Client: My target is a DUF732 domain-containing protein from Streptomyces: PKPSAAAPVKPATGNGIPSPDAGQQATLVRALRAVEPALVTKEDRAVSRARDVCTDIKGGKDAATVQRNARSRFEGGTVPSLTDDQAANIVTAVRSSFCG

The starting design is an 83-residue minibinder: NKELEELKNDELEEIAEQGIQILLQLGASDKLQAIAYKIENGVEVSTKEEVEKNFERLLKEAKSKEEKEAIKKFKKEFMAVLN

Structure prediction before any mutation:
């Protein structure tokens, strides 16, 4: 049968910013929910923001900058402020789930 | 009603996400990005005046002509749905 051809390989994580698979996303969401449930009200937005945090990590920004930017990316709306500890936990969640 | 409000908010968030991605592609500074995320994250709670102030801050913070044009387009699309 013609459609037995496999789908193209997913974009390489070493080529750009990795995208979490379903298990990695579940790990990320669980960790973010533990920090603050409002961070994951919309999971697709949380993944997008986490990938932007990963961009900073892979781009070699220093730890303080990575943490500050993670706070800015997730802060706002129904989460009007995040503490330094919460921002650090967000970075850890990103590193431990899919970013390495 | 509630469903229509959610669709409007989803459209506003989509417009903001697209604008943010364009700004990222243009190399937007961390400060510029932070202002743009404030607009997206505040869709459900921000007043029209707060949104306008944040777009003004975006335009003021932008360094390049390309960033300013992208921000103007973003604002135009966002405000059209908001109003």
């Amino acid at each position: 049968p013609k459609p037995s051809a496999a789908a193209p390989v997913k974009p390489a994580t070493g080529n750009g910013i990795p995208s979490p698979d379903a298990g990695q996303q579940a790990t990320l969401v669980r960790a973010l929910r533990a920090v603050e449930p409002a961070l994951v009200t919309k999971e697709d937005r949380a993944v997008s923001r986490a990938r932007d945090v990963c961009t900073d990590i892979k781009g070699g920004k220093d730890a303080a900058t990575v943490q500050r930017n993670a706070r800015s990316r997730f802060e706002g709306g129904t989460v009007p402020s995040l503490t330094d500890d919460q921002a650090a936990n967000i970075v850890t969640a990103v590193r431990s789930s899919f970013c390495g | 009603n509630k469903e229509l409000e959610e669709l409007k908010n989803d459209e506003l968030e989509e417009i903001a996400e697209q604008g943010i991605q364009i700004l990222l592609q243009l190399g937007a500074s961390d400060k510029l990005q932070a202002i743009a995320y404030k607009i997206e994250n505040g869709v459900e709670v921000s007043t029209k005046e707060e949104v306008e102030k944040n777009f003004e801050r975006l335009l003021k913070e932008a360094k390049s002509k390309e960033e300013k044009e992208a921000i103007k387009k973003f604002k135009k699309e966002f405000m059209a749905v908001l109003n």

How does it sit?

Consultant: Every structure and binding effect here is computed, and none is measured. The binder's first helix sets acidic residues against the target's Lys42, Arg45 and Ser48. Its second helix runs from the target's Lys61 and Asn69, past Arg49, Asp52 and Arg73, to the loop around Gly77.

Client: The binder's Leu24, in the first helix, only grazes the target's Asp52. What does Leu24Arg do to complex formation?

Consultant: It is predicted to favour it, and this variant becomes the parent. Arginine packs against Asp52 and forms a salt bridge, which probably outweighs having the target's positive Arg73 nearby.

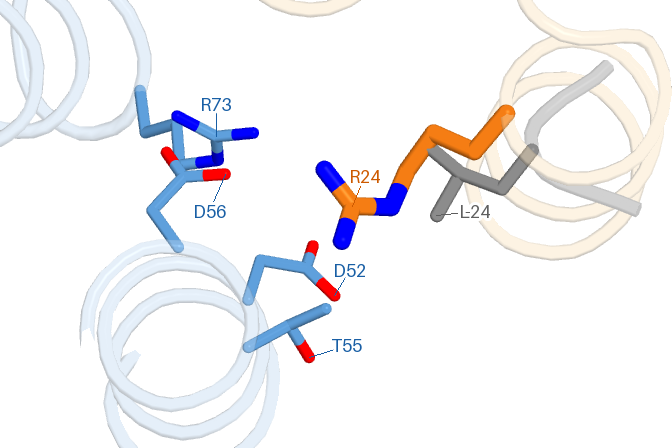
Leu24Arg beside the target's Asp52 and Arg73, with the old side chain gray, the new one orange and target residues blue. Dashes in these pictures mark polar contacts in a single prediction; the text goes by what most predictions agree on, which may be fewer bonds.

Client: Would Arg24Asn, replacing that partner of Asp52, bind less well than the parent?

Consultant: Yes, less well in the prediction. Short, neutral asparagine holds no lasting contact, and the binder's Gln21 also loses a hydrogen bond to Asp52.

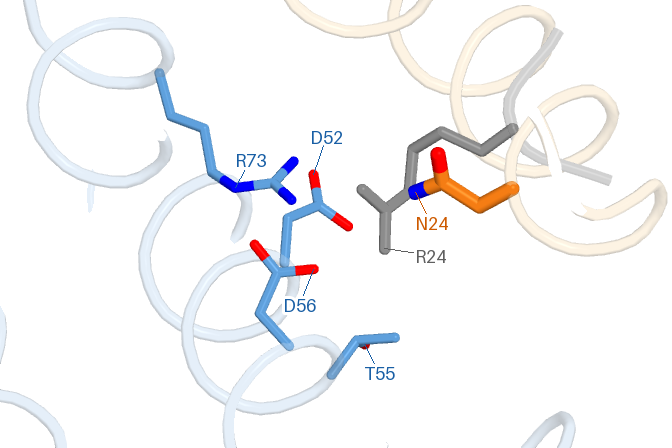
Arg24Asn with the target's Asp52, Thr55 and Asp56.

Client: The binder's Asp30, in the second helix, forms a salt bridge with the target's Lys61 and hydrogen-bonds and packs with Asn69. Which way does Asp30Thr push binding?

Consultant: Sharply downward, by prediction, with no reliable docking arrangement. Threonine lacks the charge that presumably secures this end.

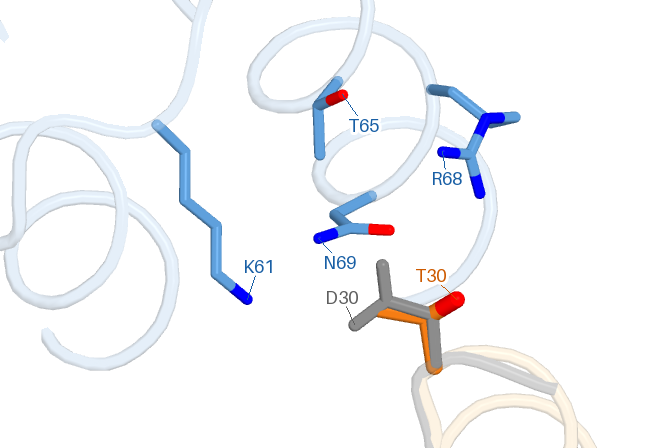
Asp30Thr, overlaid on the parent's pose, near the target's Lys61 and Asn69.

Client: Along that helix, Asn41 hydrogen-bonds to the target's Arg49 and the backbone of Arg73 and Glu75, and rests on Gly76. Tell me if Asp30Glu/Asn41Asp compromises binding.

Consultant: Yes, predicted binding is badly compromised, and the placement is uncertain. Glutamate lengthens one side chain and aspartate removes a hydrogen-bond donor from the other; either could be responsible.

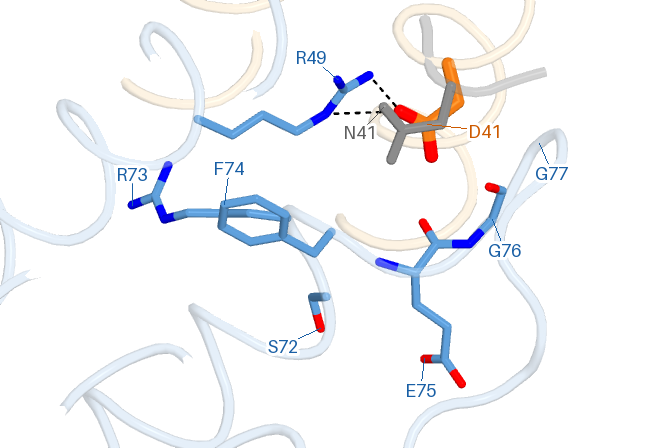
Asn41Asp by the target's Arg49, Arg73 and Glu75.

Client: The binder's loop residue Glu44 pairs with the target's Lys42. Is binding diminished in Glu44His?

Consultant: Yes, it is predicted to be diminished. Histidine finds no stable partner, and the lost salt bridge seems to outweigh new packing of the binder's Tyr37 on the target's Asp52.

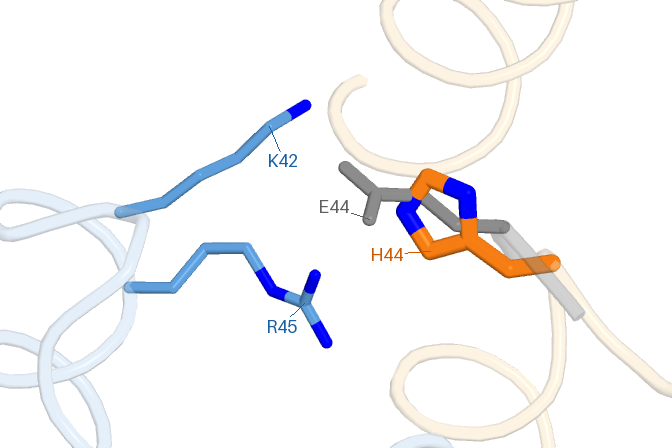
Glu44His near the target's Lys42 and Arg45.

Client: The binder's Glu17, in the first helix, hydrogen-bonds to the target's Ser48, close to the like-charged Asp52. Tyr37, in the second, hydrogen-bonds to Asp52 and Arg73 and packs on the latter. How does Glu17His/Tyr37Glu affect complex formation?

Consultant: It is predicted to be disfavoured. Yet His17 keeps the Ser48 bond, Glu37 packs and pairs with Arg73, and the binder's Arg24 gains a salt bridge to the target's Asp56. The contacts don't explain the decline, and neither mutation can be singled out.

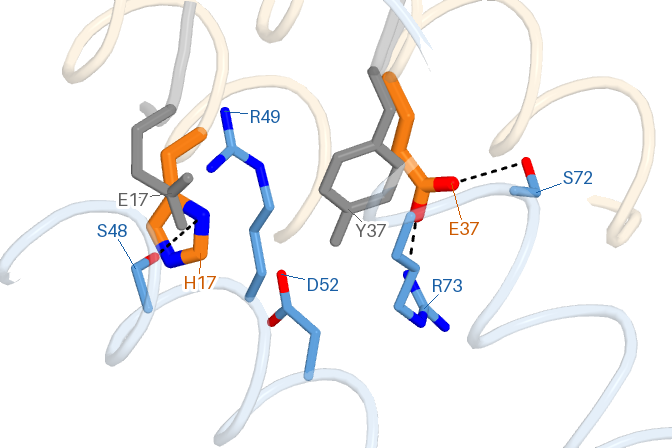
Glu17His/Tyr37Glu among the target's Ser48, Asp52 and Arg73.

Client: The binder's Glu40, in the second helix, brushes the target's Arg45 and Arg49, while Glu44 pairs with Lys42. Would Glu40Leu/Glu44Lys bind less well?

Consultant: Yes, the model has it binding less well. Leu40 packs on Arg49, but Lys44 hardly meets Lys42, and the binder's Glu13 stops packing there. Making the binder more positive opposite a basic patch is the likely cost.

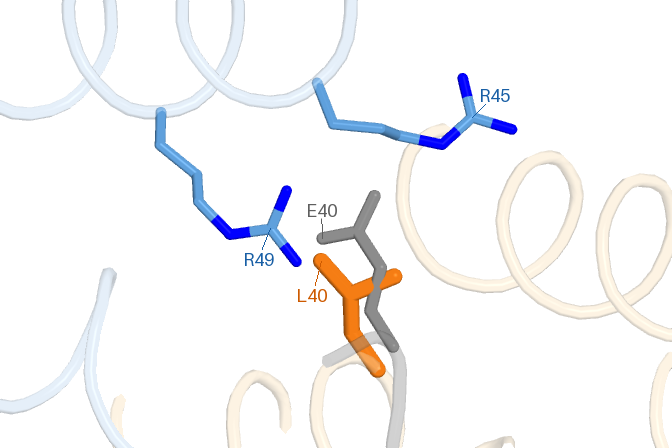
Glu40Leu with the target's Arg45 and Arg49.

Client: In which direction does Glu17Ser, changing the partner of the target's Ser48, move binding?

Consultant: Predicted binding stays about where it is, so the parent remains. Serine only skims Ser48; losing the hydrogen bond may be offset by less repulsion from Asp52.

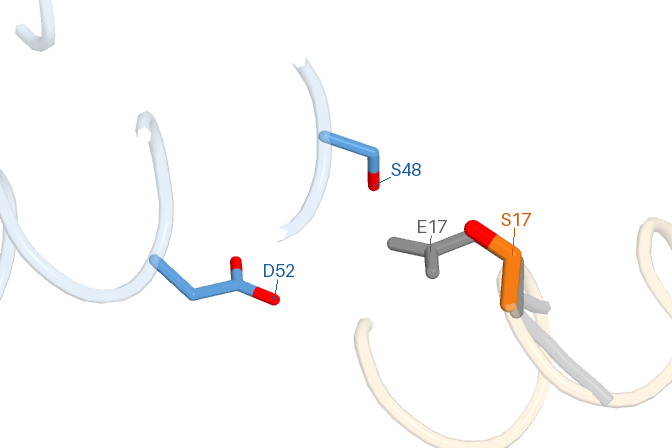
Glu17Ser near the target's Ser48 and Asp52.

Client: Arg24 both packs and pairs with the target's Asp52. Does Arg24Lys compromise binding?

Consultant: It does, in the prediction. Lysine keeps the salt bridge but loses the packing, suggesting that arginine's broad, flat head matters beyond its charge.

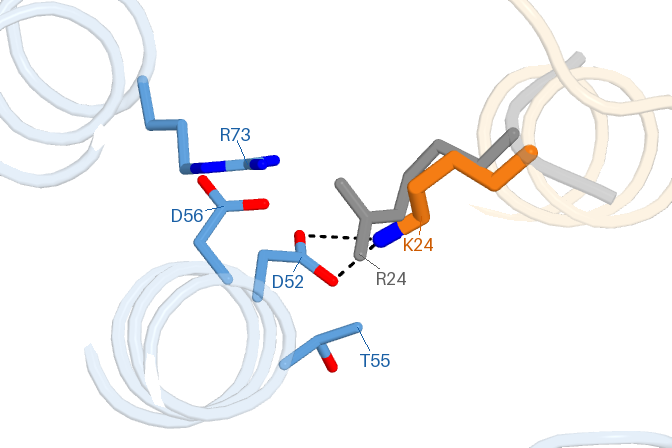
Arg24Lys beside the target's Asp52 and Arg73.

Client: Is binding diminished by Asp30Lys, at the contact with the target's Lys61 and Asn69?

Consultant: Yes, greatly, as modelled, and no dependable pose emerges. A positive side chain would probably repel Lys61, where aspartate attracts it.

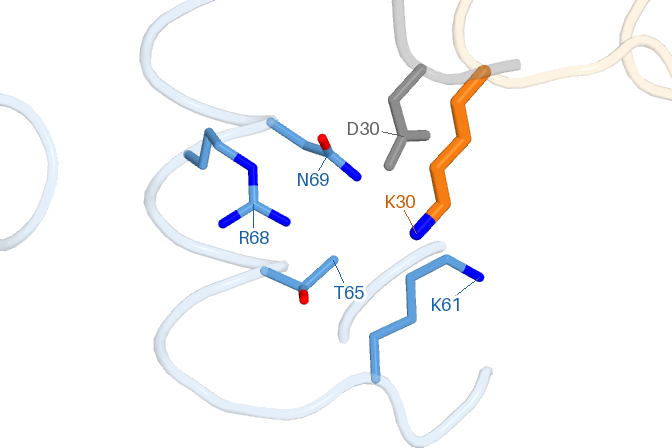
Asp30Lys near the target's Lys61 and Asn69.

Client: What is the effect of Asn41Glu alone, where the binder grips the target's Arg49 and loop backbone?

Consultant: Complex formation is predicted to be strongly disfavoured, with the docking unresolved. Like aspartate, glutamate cannot donate hydrogen bonds to backbone carbonyls, which may be why nearby arginines don't rescue it.

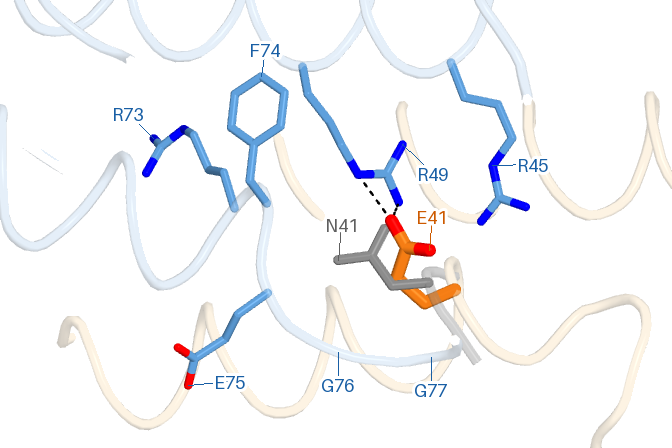
Asn41Glu by the target's Arg49, Arg73 and Glu75.

Client: Would Asp30Leu/Tyr37Gln bind less well? It changes the partners of the target's Lys61 and Asn69, and of Asp52 and Arg73.

Consultant: Yes, far less well by prediction, without a trustworthy pose. Leucine offers neither a salt bridge nor side-chain hydrogen bonds, though this pair alone cannot assign the blame.

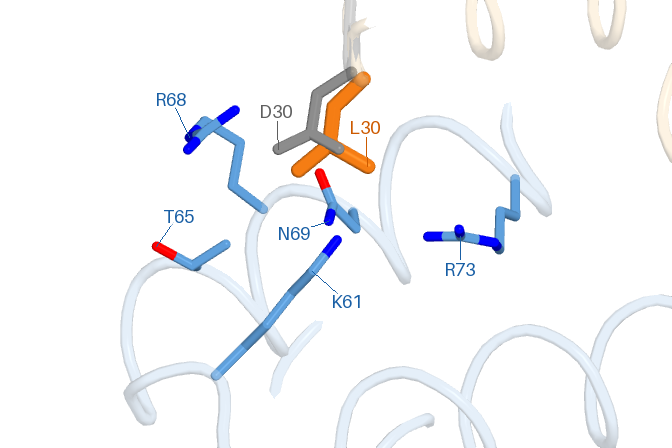
Asp30Leu, overlaid on the parent's pose, near the target's Lys61 and Asn69.

Client: And which way does Tyr37Gln push binding by itself, replacing the ring against Arg73?

Consultant: Hardly anywhere, the prediction says, and the parent stays. Glutamine still packs on Arg73, so tyrosine's hydrogen bonds look dispensable. That points to Asp30Leu as the trouble in the previous pair.

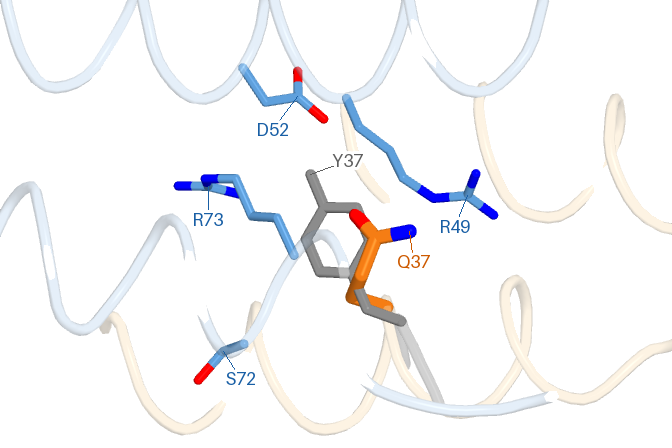
Tyr37Gln with the target's Asp52 and Arg73.

Client: Tell me if Glu17Asp, shortening the acid that bonds to the target's Ser48, compromises binding.

Consultant: It doesn't; predicted binding is much stronger, and this is the new parent. Asp17 keeps the Ser48 bond and adds salt bridges to Arg45 and Arg73, though Asp52 remains close. The shorter chain apparently places its charge better.

The binder's other residues adjust too. Arg24 reaches the target's Asp56 and the backbone of Asp52, Tyr37 trades its Asp52 bond for packing on Ser72, and Gln33 gives up a hydrogen bond to Arg73.

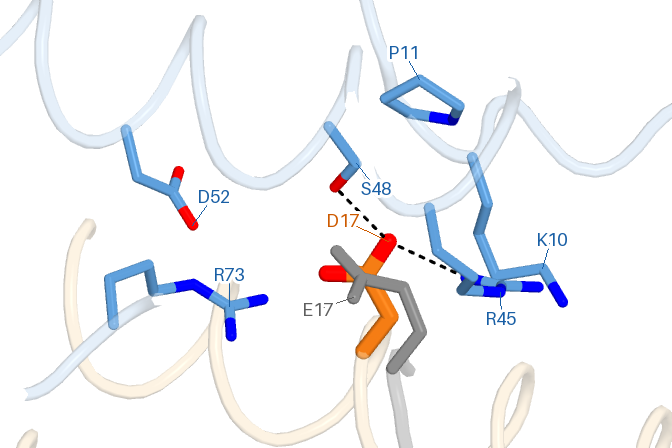
Glu17Asp among the target's Arg45, Ser48, Asp52 and Arg73.

Client: Tyr37 now rests on the target's Ser72 and Arg73. Is binding diminished in Tyr37Trp?

Consultant: Yes, it is expected to fall. Tryptophan extends the packing to Asn69, but the binder's Glu40 loses a salt bridge with Arg49. The bulkier ring may disturb the surrounding fit.

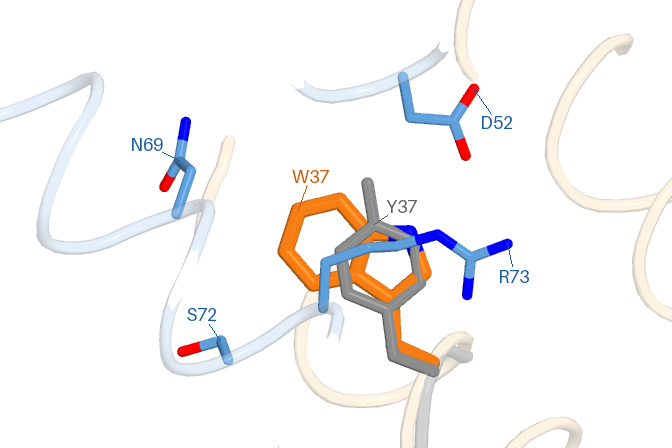
Tyr37Trp against the target's Asn69, Ser72 and Arg73.

Client: In the second helix, Ala34 lightly touches the target's Ser72, as Gly42 does Gly77. What does Ala34Leu/Gly42Ser do to complex formation?

Consultant: It is predicted to be heavily disfavoured. Leu34 packs on Ser72 and Ser42 stays marginal. Despite new hydrogen bonds elsewhere, the binder's Asp17 loses its bridges to Arg45 and Arg73, and Asp30 nears the target's like-charged Asp56. Added bulk at either site may shift the binder.

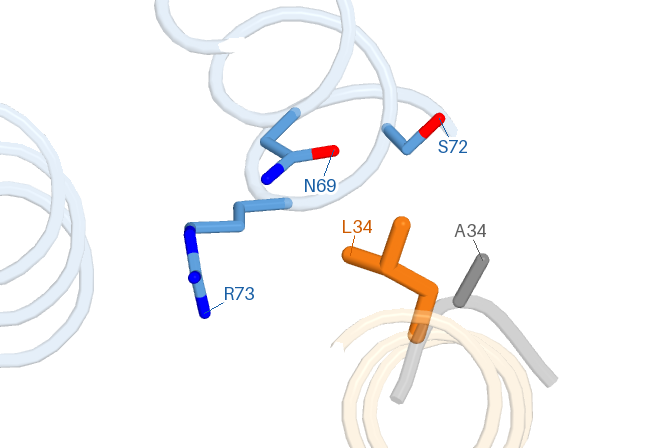
Ala34Leu near the target's Asn69, Ser72 and Arg73.

Client: Neither Gln25, in the first helix, nor Gln33, in the second, keeps a steady hold on the target. Would Gln25Arg/Gln33Leu bind less well?

Consultant: No, it is predicted to bind far better, and it becomes the parent. Neither new residue makes lasting contact, and the binder's Asn41 stops packing on Gly76. The contacts don't account for the gain, and the credit can't be divided.

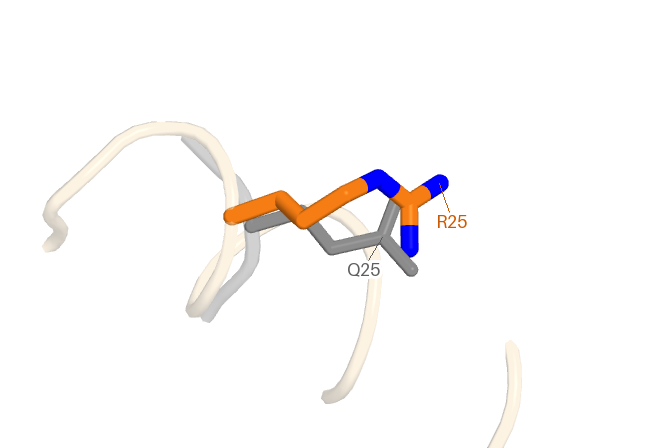
Gln25Arg, with no target residue close enough to draw.

Client: Leu82, in the binder's fourth helix, has no regular target contact. In which direction does Leu82Tyr push binding?

Consultant: Predicted binding stays about level, probably because tyrosine also stays clear of the target. The mutation is not kept.

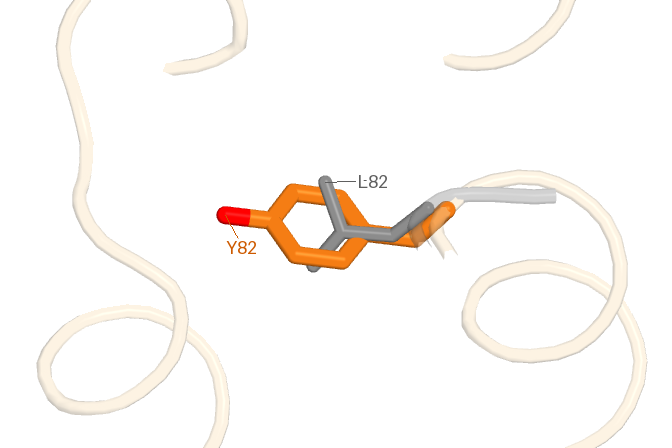
Leu82Tyr, with no target residue near enough to show.

Client: Which design is best overall, and what does this target want?

Consultant: The best carries Glu17Asp/Leu24Arg/Gln25Arg/Gln33Leu, with a confidently modelled interface and much better predicted binding than the start: NKELEELKNDELEEIADQGIQILRRLGASDKLLAIAYKIENGVEVSTKEEVEKNFERLLKEAKSKEEKEAIKKFKKEFMAVLN

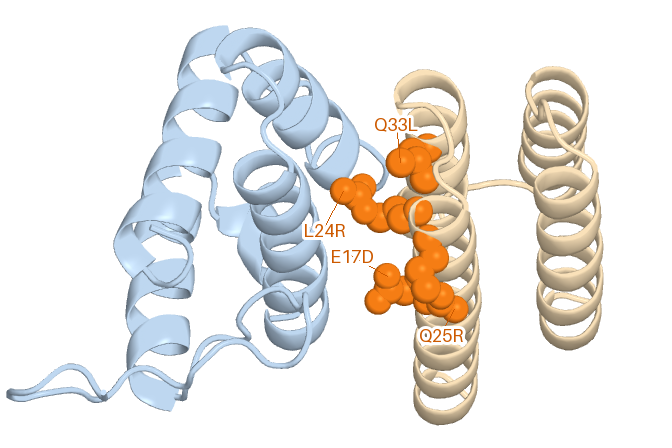
The final complex, target pale blue and binder pale orange, with side chains changed from the start as orange spheres.

Consultant: The predictions favour acids facing the target's basic surface. They want a short aspartate at binder position 17 for Arg45, Ser48 and Arg73, and glutamate at 44 for Lys42. The binder's Asp10, Glu13, Glu14 and Glu40 also form salt bridges across that surface. At 24, facing the target's acidic Asp52 and Asp56, arginine beats leucine, asparagine and lysine.

The binder's Asp30 and Asn41 look like anchors, since every variant changing either loses a reliable pose. Keep the aspartate for the target's Lys61 and Asn69, and the neutral amide for its loop backbone. Position 37 needs to pack on Arg73, which tyrosine does, as does glutamine in an earlier parent. Arg25 and Leu33 are favoured together, for unclear reasons.

The predictions argue against tryptophan at 37, enlarging 34 and 42 together, an acid at 41, and giving up the negative charge at 30 or 44.